The starting design is an 89-residue helical minibinder that rests mainly by its third helix against acylphosphatase from Solibacter usitatus.

Target: MSKSAVSPSEARRWYVRGRVQGVGYRDFAQRAAVQLGLTGYARNLDDGRVEVYAVGPPSKLSELAGMLYRGPRWSDVRGIEEQEAAITSYDSFRIR

Starting design: NNFEKKKKEAKKEMKKFIKKIKKAKKEEIDDIVKKFKDVMINYEFVIMQDETLNRFVAAFFYFKLKVDKKASKKTKEKIIKELEKLAEQ

Co-folded model of the target and the binder:
């Protein structure tokens, strides 16, 4: 099925809470984003949350959001706040 | 052979969970999603290697995210229809 003839990019930001630091979460987010063709970053916040920012087609961002809620095997995602965000150009998906 | 058997089993479980969330009261969704996560662990190998199953799992958790955000009935129903589509393929 054709999936990407024309897909305007948008940006979203997620704040992930739970047992999500020290469990490979940022690596998981990066691999998921790269597989989906998304750019942006993931970083640990001082309050224990993980911030994820991504740019790409809306359908791929929704797929990423679901993967973020699942998380890697040893994580325990207890909540995610999803926000619309301004587009910032990145050439890859980075861990910060 | 074993891969295809596990794939068919995963789809059967996925269909059961679609029925569960369609009939569930709002307060029951957390428990259903926790059980979904536990059951899908048994199919991790096939899910990781099959795009459709992987997309189903992502969409199922996205449904939970939308319930938590108190998304409209229309939005939640759209995700349920996508889940049904993925489970049949």
């Amino acid at each position: 099925m054709s999936k990407s003839a024309v897909s305007p990019s948008e940006a979203r930001r997620w704040y992930v809470r739970g047992r999500v630091q020290g469990v490979g979460y940022r690596d998981f987010a990066q691999r998921a984003a790269v597989q989906l063709g998304l750019t942006g970053y993931a970083r640990n916040l001082d309050d224990g949350r993980v911030e994820v920012y991504a740019v790409g087609p809306p359908s791929k961002l929704s797929e990423l959001a679901g993967m973020l809620y699942r998380g890697p095997r040893w994580s325990d995602v207890r909540g995610i706040e999803e926000q619309e965000a301004a587009i910032t150009s990145y050439d890859s998906f980075r861990i910060r | 052979n074993n891969f295809e058997k596990k794939k068919k089993e995963a789809k059967k479980e996925m269909k059961k969970f679609i029925k569960k969330i369609k009939k569930a009261k709002k307060e029951e969704i957390d428990d259903i999603v926790k059980k979904f996560k536990d059951v899908m662990i048994n199919y991790e190998f096939v899910i990781m290697q099959d795009e459709t199953l992987n997309r189903f799992v992502a969409a199922f958790f996205y449904f939970k995210l939308k319930v938590d955000k108190k998304a409209s009935k229309k939005t939640k129903e759209k995700i349920i229809k996508e889940l049904e589509k993925l489970a049949e393929q």

All structures and binding changes here are computed, with none measured in a lab.

Binder Ala58, Phe61 and Tyr62 lie along a target helix, covering its Ser62, Ala65, Gly66, Tyr69 and Arg70. Binder Lys64 and Asp68 hydrogen-bond to target Tyr69, while binder Leu65 meets that ring and target Ile80. Binder Lys66 and Lys69 form salt bridges with target Glu82, and from the second helix, binder Lys37 reaches the backbone of target Arg70. Each candidate is made from, and compared with, the template: the best design so far.

Problem 1. Sort A58Q/K69Y into one of three bins: stronger predicted binder, weaker, or no change.

Solution. A weaker predicted binder. In the template, binder Ala58 sits against target Gly66, and binder Lys69 engages both the charge and the backbone of target Glu82. The candidate has no reliable placement. Glutamine may crowd the target helix, and tyrosine cannot form a salt bridge; either could be responsible.

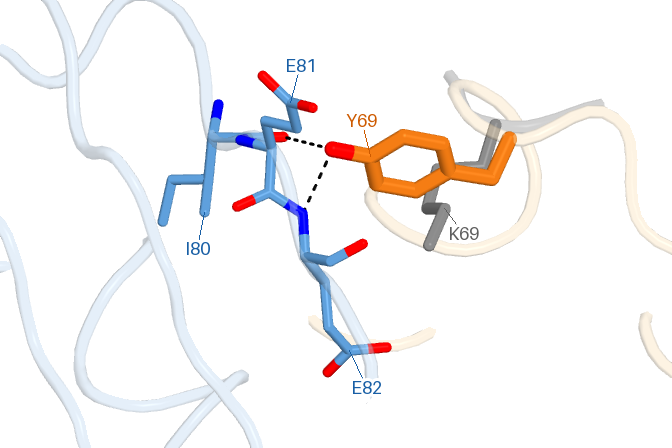
K69Y beside target Ile80, Glu81 and Glu82, with the old side chain gray, the new one orange and target residues blue. Only one of the repeated predictions is pictured each time, with dashes for its possible hydrogen bonds; the description keeps to bonds found in a majority of the models.

Problem 2. What happens to predicted binding with I41F?

Solution. It improves in the model. Binder Ile41, on the second helix, has no lasting target contact, whereas phenylalanine lies against target Arg73, plausibly because aromatic rings pair well with arginine. Binder Lys37 also gains a hydrogen bond to the backbone of target Ser75, and binder Glu44 a salt bridge with target Arg70. I41F enters the template.

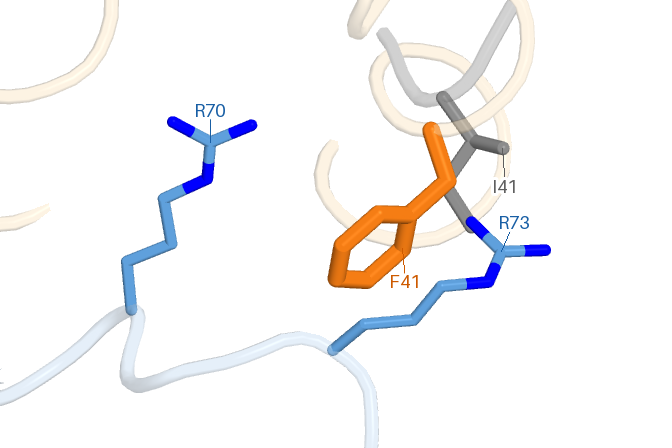
I41F with target Arg70 and Arg73.

Problem 3. Is A58S/Y62S harmful or helpful?

Solution. Very harmful, the prediction suggests. Binder Ala58 now touches target Met67, while binder Tyr62 covers target Ser62 and Ala65 and hydrogen-bonds to that serine. With both replaced, no convincing complex emerges. Small polar serines probably supply too little nonpolar surface for this helix.

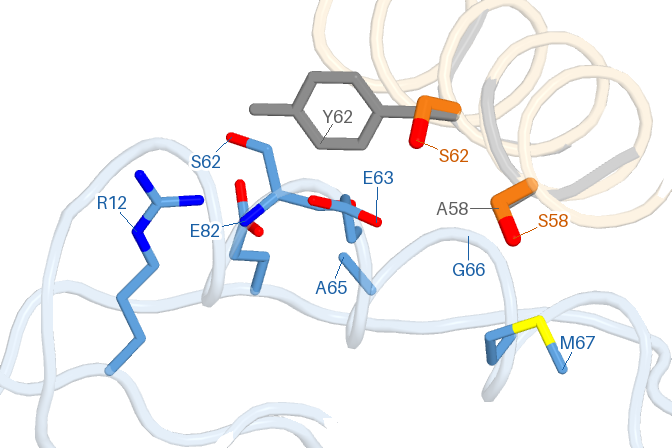
A58S/Y62S on the template's pose, near target Ser62, Ala65 and Met67.

Problem 4. Is E44V/A58R/K64E/L65Y predicted to improve on the template?

Solution. No, it is a large predicted step backward, with no dependable docking. Valine cannot keep binder Glu44's salt bridge to target Arg70, and arginine is bulky for the place of binder Ala58. The other mutations alter two partners of target Tyr69, reversing one's charge and enlarging the other. The blame cannot be divided.

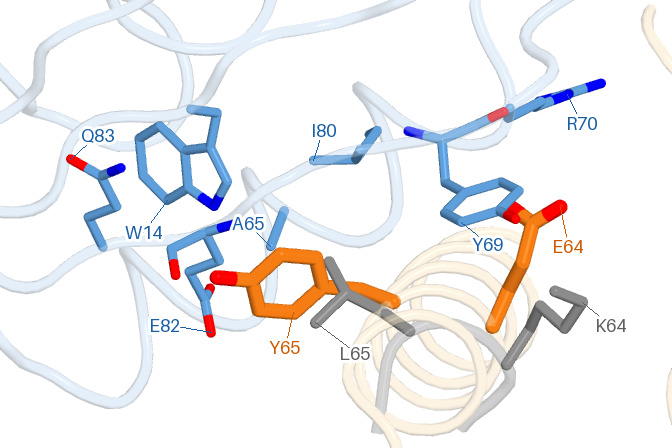
K64E/L65Y on the template's pose, near target Tyr69, Ile80 and Glu82.

Problem 5. Does E44L/F61G/Y62N/K69S compromise recognition of the target?

Solution. Yes, modelled recognition is badly compromised. Binder Phe61 and Tyr62 ordinarily cover the target helix from Ser62 to Arg70, and binder Glu44 and Lys69 pair with target Arg70 and Glu82. Losing both rings and both charges probably explains why the candidate finds no settled position.

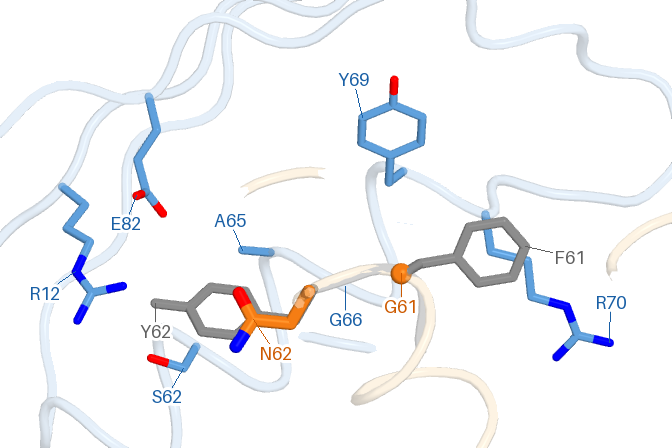
F61G/Y62N on the template's pose, facing target Ser62, Ala65, Gly66, Tyr69 and Arg70.

Problem 6. Rate K37E/N54S/F61N/K64I: helps, hurts, or neutral?

Solution. It hurts predicted binding greatly, leaving the placement uncertain. Binder Asn54 only grazes target Met67, so the other mutations are likelier causes. Glutamate cannot donate binder Lys37's hydrogen bonds to the target backbone, asparagine lacks the broad face of binder Phe61, and isoleucine cannot hydrogen-bond to target Tyr69.

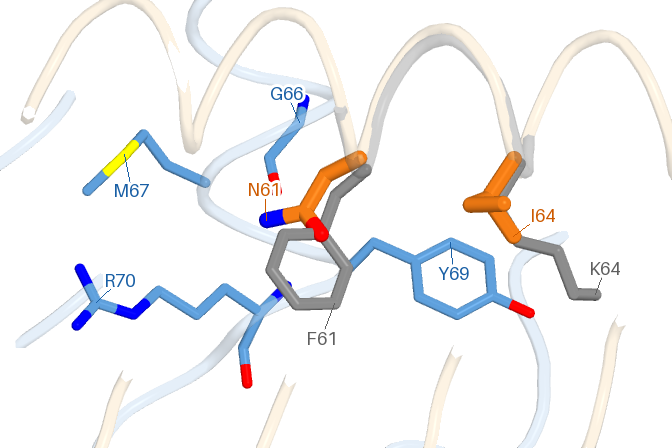
F61N/K64I on the template's pose, beside target Gly66, Tyr69 and Arg70.

Problem 7. Where does F41D/M48Q belong: stronger predicted binder, weaker, or no change?

Solution. A stronger predicted binder, although the contacts do not explain why. Binder Asp41 gives up the ring's contact with target Arg73 and merely brushes target Arg70, while binder Lys37 loses two hydrogen bonds to the target backbone. Binder position 48 has no steady contact before or after. A negative charge may suit the nearby arginines, but neither mutation is tested alone. Both are carried forward.

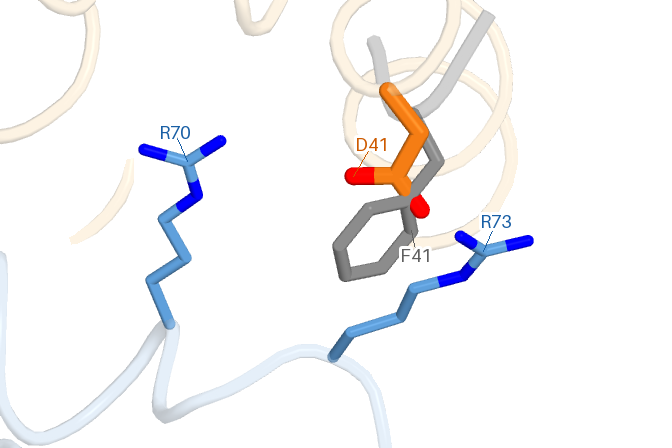
F41D with target Arg70 and Arg73.

Problem 8. What happens to modelled binding if we go with F61M?

Solution. It is predicted to get much weaker. Methionine touches the same target residues as binder Phe61: Gly66, Tyr69 and Arg70. The difference presumably lies in the fit, since a flat, rigid ring can cover the surface over a glycine better than a flexible chain can.

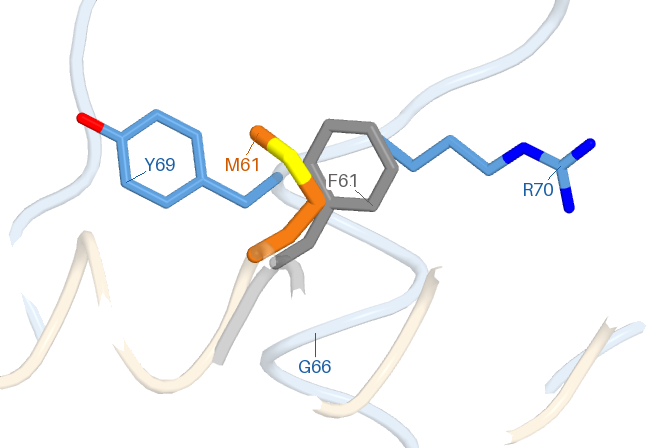
F61M against target Gly66, Tyr69 and Arg70.

Problem 9. Is R55N/D68L harmful or helpful?

Solution. Very harmful, by the computation, which yields no trustworthy arrangement. Binder Arg55 only skims target Glu63, whereas binder Asp68 hydrogen-bonds to target Tyr69, which leucine's side chain cannot do. That loss is a plausible cause, though removing a positive charge near target Glu63 may contribute.

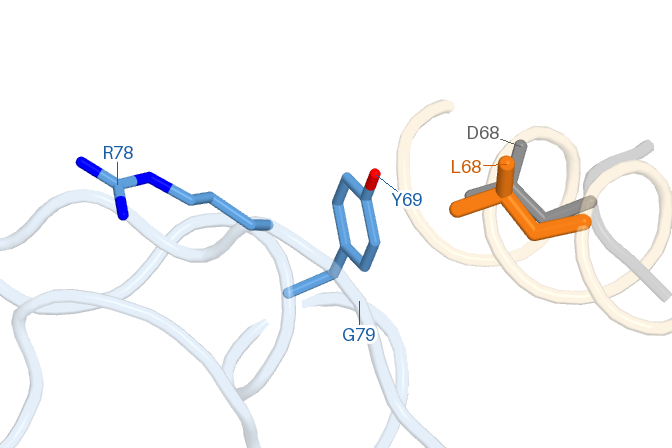
D68L near target Tyr69, Arg78 and Gly79.

Problem 10. Would K64Y be expected to improve on the template?

Solution. No, a step backward is expected. Tyrosine still leans on target Tyr69 but lacks the hydrogen bond made by binder Lys64. Binder Lys69 also loses its bond to the backbone of target Glu82. New bonds from binder Lys37 to the backbone of target Arg70 and Pro72 apparently fail to compensate.

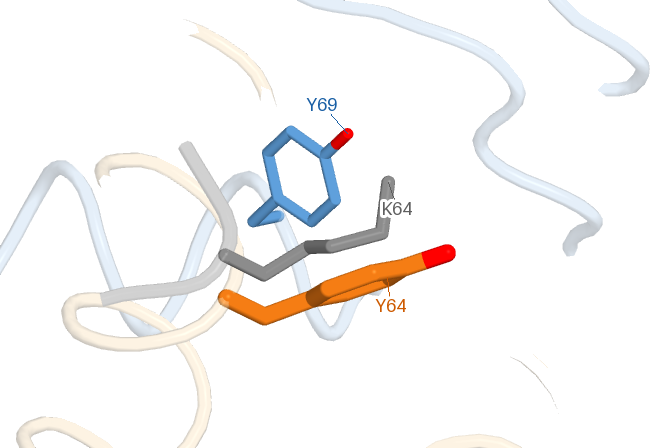
K64Y beside target Tyr69.

Problem 11. Does V57Y/Y62Q/D68V compromise recognition of the target?

Solution. Yes, predicted recognition suffers severely, and no clear binding mode remains. Binder Val57 rests on target Arg70, where tyrosine may be too large. Glutamine removes the ring over target Ser62 and Ala65, and the new valine cannot keep binder Asp68's hydrogen bond to target Tyr69. Any of these could matter.

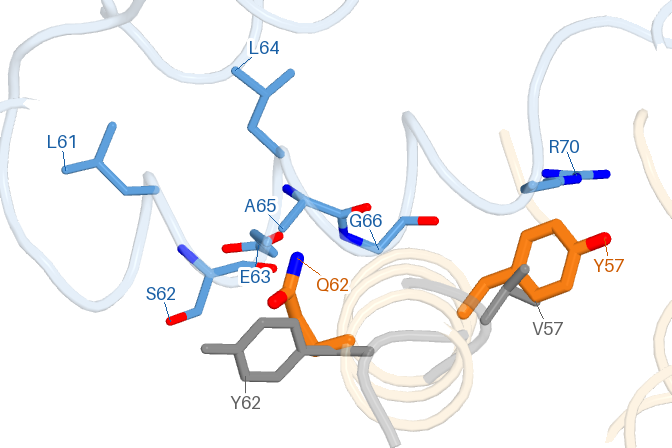
V57Y/Y62Q on the template's pose, near target Ser62, Ala65 and Arg70.

Problem 12. Rate E44K/A58I/L65F: helps, hurts, or neutral?

Solution. It hurts badly in the model, which cannot place the candidate reliably. Lysine puts a like charge where binder Glu44 pairs with target Arg70. Isoleucine and phenylalanine may also overfill the spaces where binder Ala58 meets target Glu63 and binder Leu65 meets target Tyr69 and Ile80.

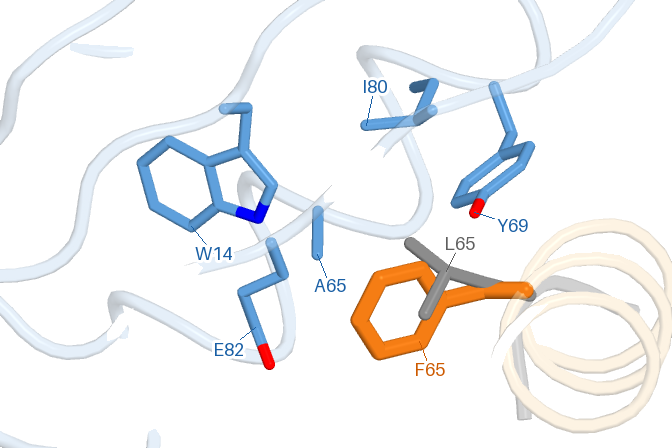
L65F among target Trp14, Tyr69 and Ile80.

Problem 13. Which bin takes A10V/D41F/I47V: stronger predicted binder, weaker, or no change?

Solution. A much stronger predicted binder. Where aspartate hardly reaches the target, the restored binder Phe41 covers target Arg70, Pro72 and Arg73, with a backbone hydrogen bond to the last. Binder Lys37 gains bonds to the backbone of target Arg70 and Pro72, though binder Val57 and Lys69 each lose a contact.

Neither new valine holds a target contact. Because an earlier candidate improves while dropping this ring, its value may depend on its setting, perhaps including the valines or binder Gln48. All three mutations join the template.

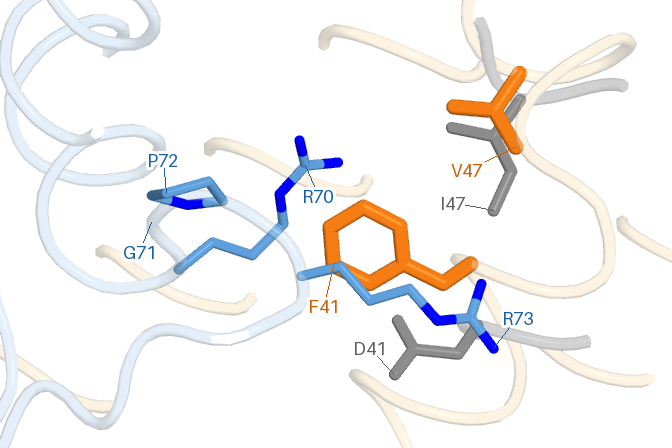
D41F/I47V with target Arg70, Gly71, Pro72 and Arg73.

Problem 14. What becomes of predicted binding with F41H?

Solution. It gets far weaker in the model. Histidine keeps only the packing against target Arg73, and binder Lys37 loses contacts with target Arg70, Pro72 and Arg73. This single mutation shows that phenylalanine matters in this template, probably because its larger, less polar ring fits the target loop better.

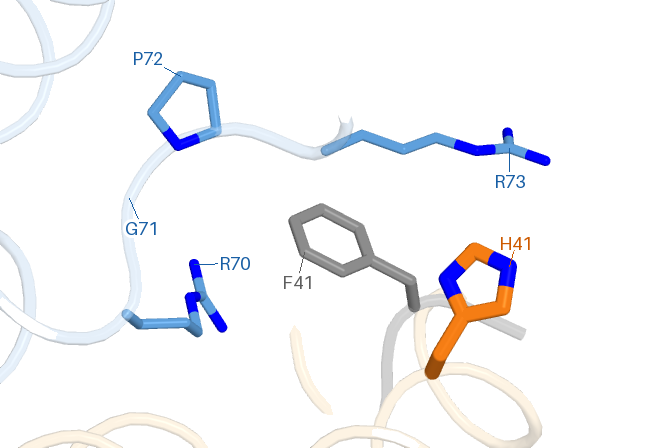
F41H beside target Arg70, Pro72 and Arg73.

Problem 15. Is F41E/Q48M/K64M/K66N harmful or helpful?

Solution. Harmful, according to the prediction. Binder Glu41 scarcely reaches target Arg73, and binder Lys37 again loses contacts. Binder Met64 touches target Tyr69 without a hydrogen bond, binder Asn66 drops the salt bridge to target Glu82, and binder Met48 has no steady partner. Binder Glu44 gains a bridge to target Arg73, and binder Tyr62 bonds to target Arg12 and Glu82, which may soften the loss.

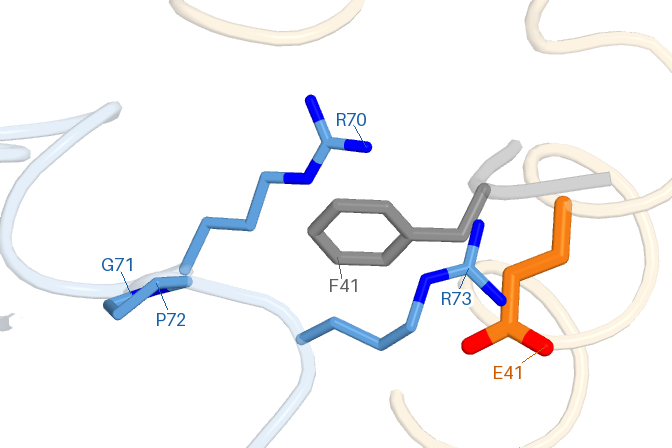
F41E beside target Arg70, Pro72 and Arg73.

Problem 16. Is F17Y/N54L/K85E/E88N predicted to be an improvement on the template?

Solution. Yes, a predicted improvement, though the contacts offer no explanation. Binder Leu54 only grazes target Gln35 and Met67, as asparagine does. Binder positions 17, 85 and 88, on the first and fourth helices, make no lasting target contact. All four mutations are kept, with none individually credited.

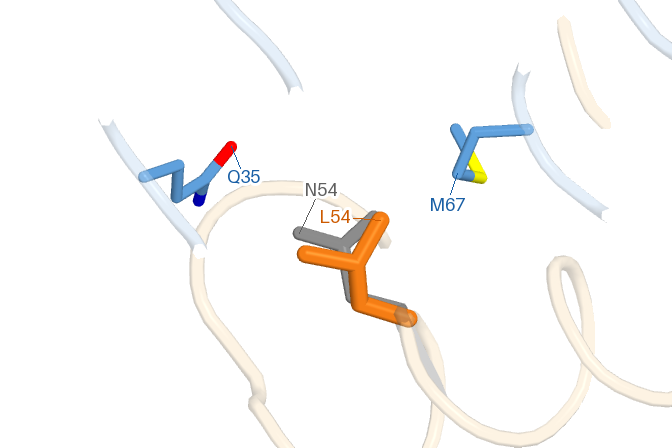
N54L near target Gln35 and Met67.

Problem 17. Does L65P compromise recognition of the target?

Solution. Yes, computed recognition falls sharply, with no credible complex. Binder Leu65 nestles against target Tyr69 and Ile80. Proline lacks both its reach and the backbone hydrogen needed within a helix, so it probably distorts the main binding helix as well.

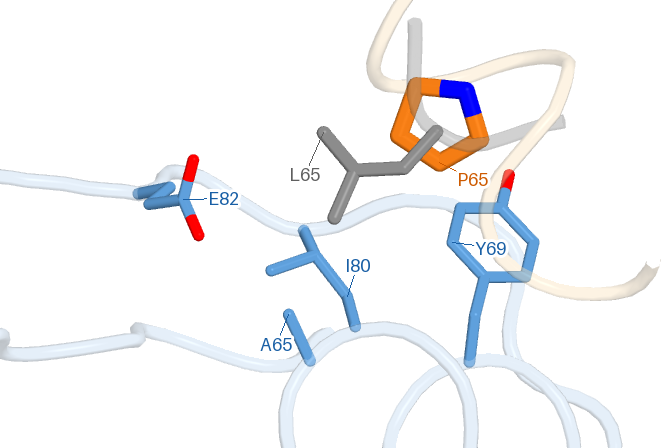
L65P on the template's pose, near target Tyr69 and Ile80.

The best design is candidate 16, which carries A10V/F17Y/I41F/I47V/M48Q/N54L/K85E/E88N and is predicted to bind far better than the start.

Final design: NNFEKKKKEVKKEMKKYIKKIKKAKKEEIDDIVKKFKDVMFNYEFVVQQDETLLRFVAAFFYFKLKVDKKASKKTKEKIIKELEELANQ

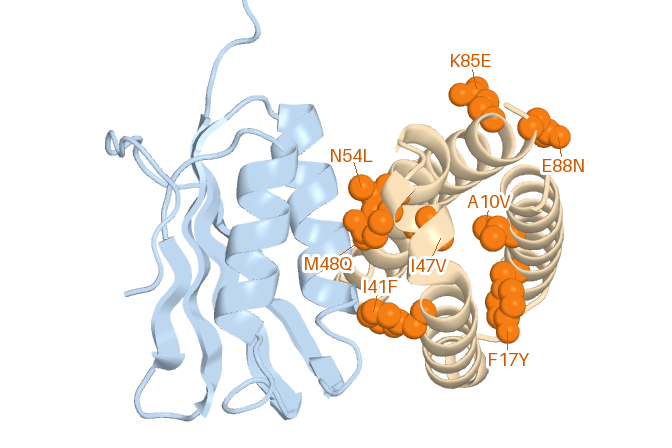
The final complex, with the target pale blue, the binder pale orange and side chains that differ from the start as orange spheres.

The predictions favor a binder with phenylalanine at position 61, over target Gly66, Tyr69 and Arg70, and, in the final setting, another at 41, against target Arg70, Pro72 and Arg73. They also favor a hydrogen-bonding Lys64 and a helix-compatible, nonpolar Leu65 on the binder, both beside target Tyr69.

Combined mutations give less certain support for the binder's small Ala58, aromatic Tyr62 and hydrogen-bonding Lys37 and Asp68. The same holds for binder Glu44 and Lys69, which end up paired with target Arg70 and Glu81. The predictions discourage methionine at binder position 61, histidine at 41, tyrosine at 64 and proline at 65, and, more tentatively, added bulk at 58 or nonpolar side chains at 68.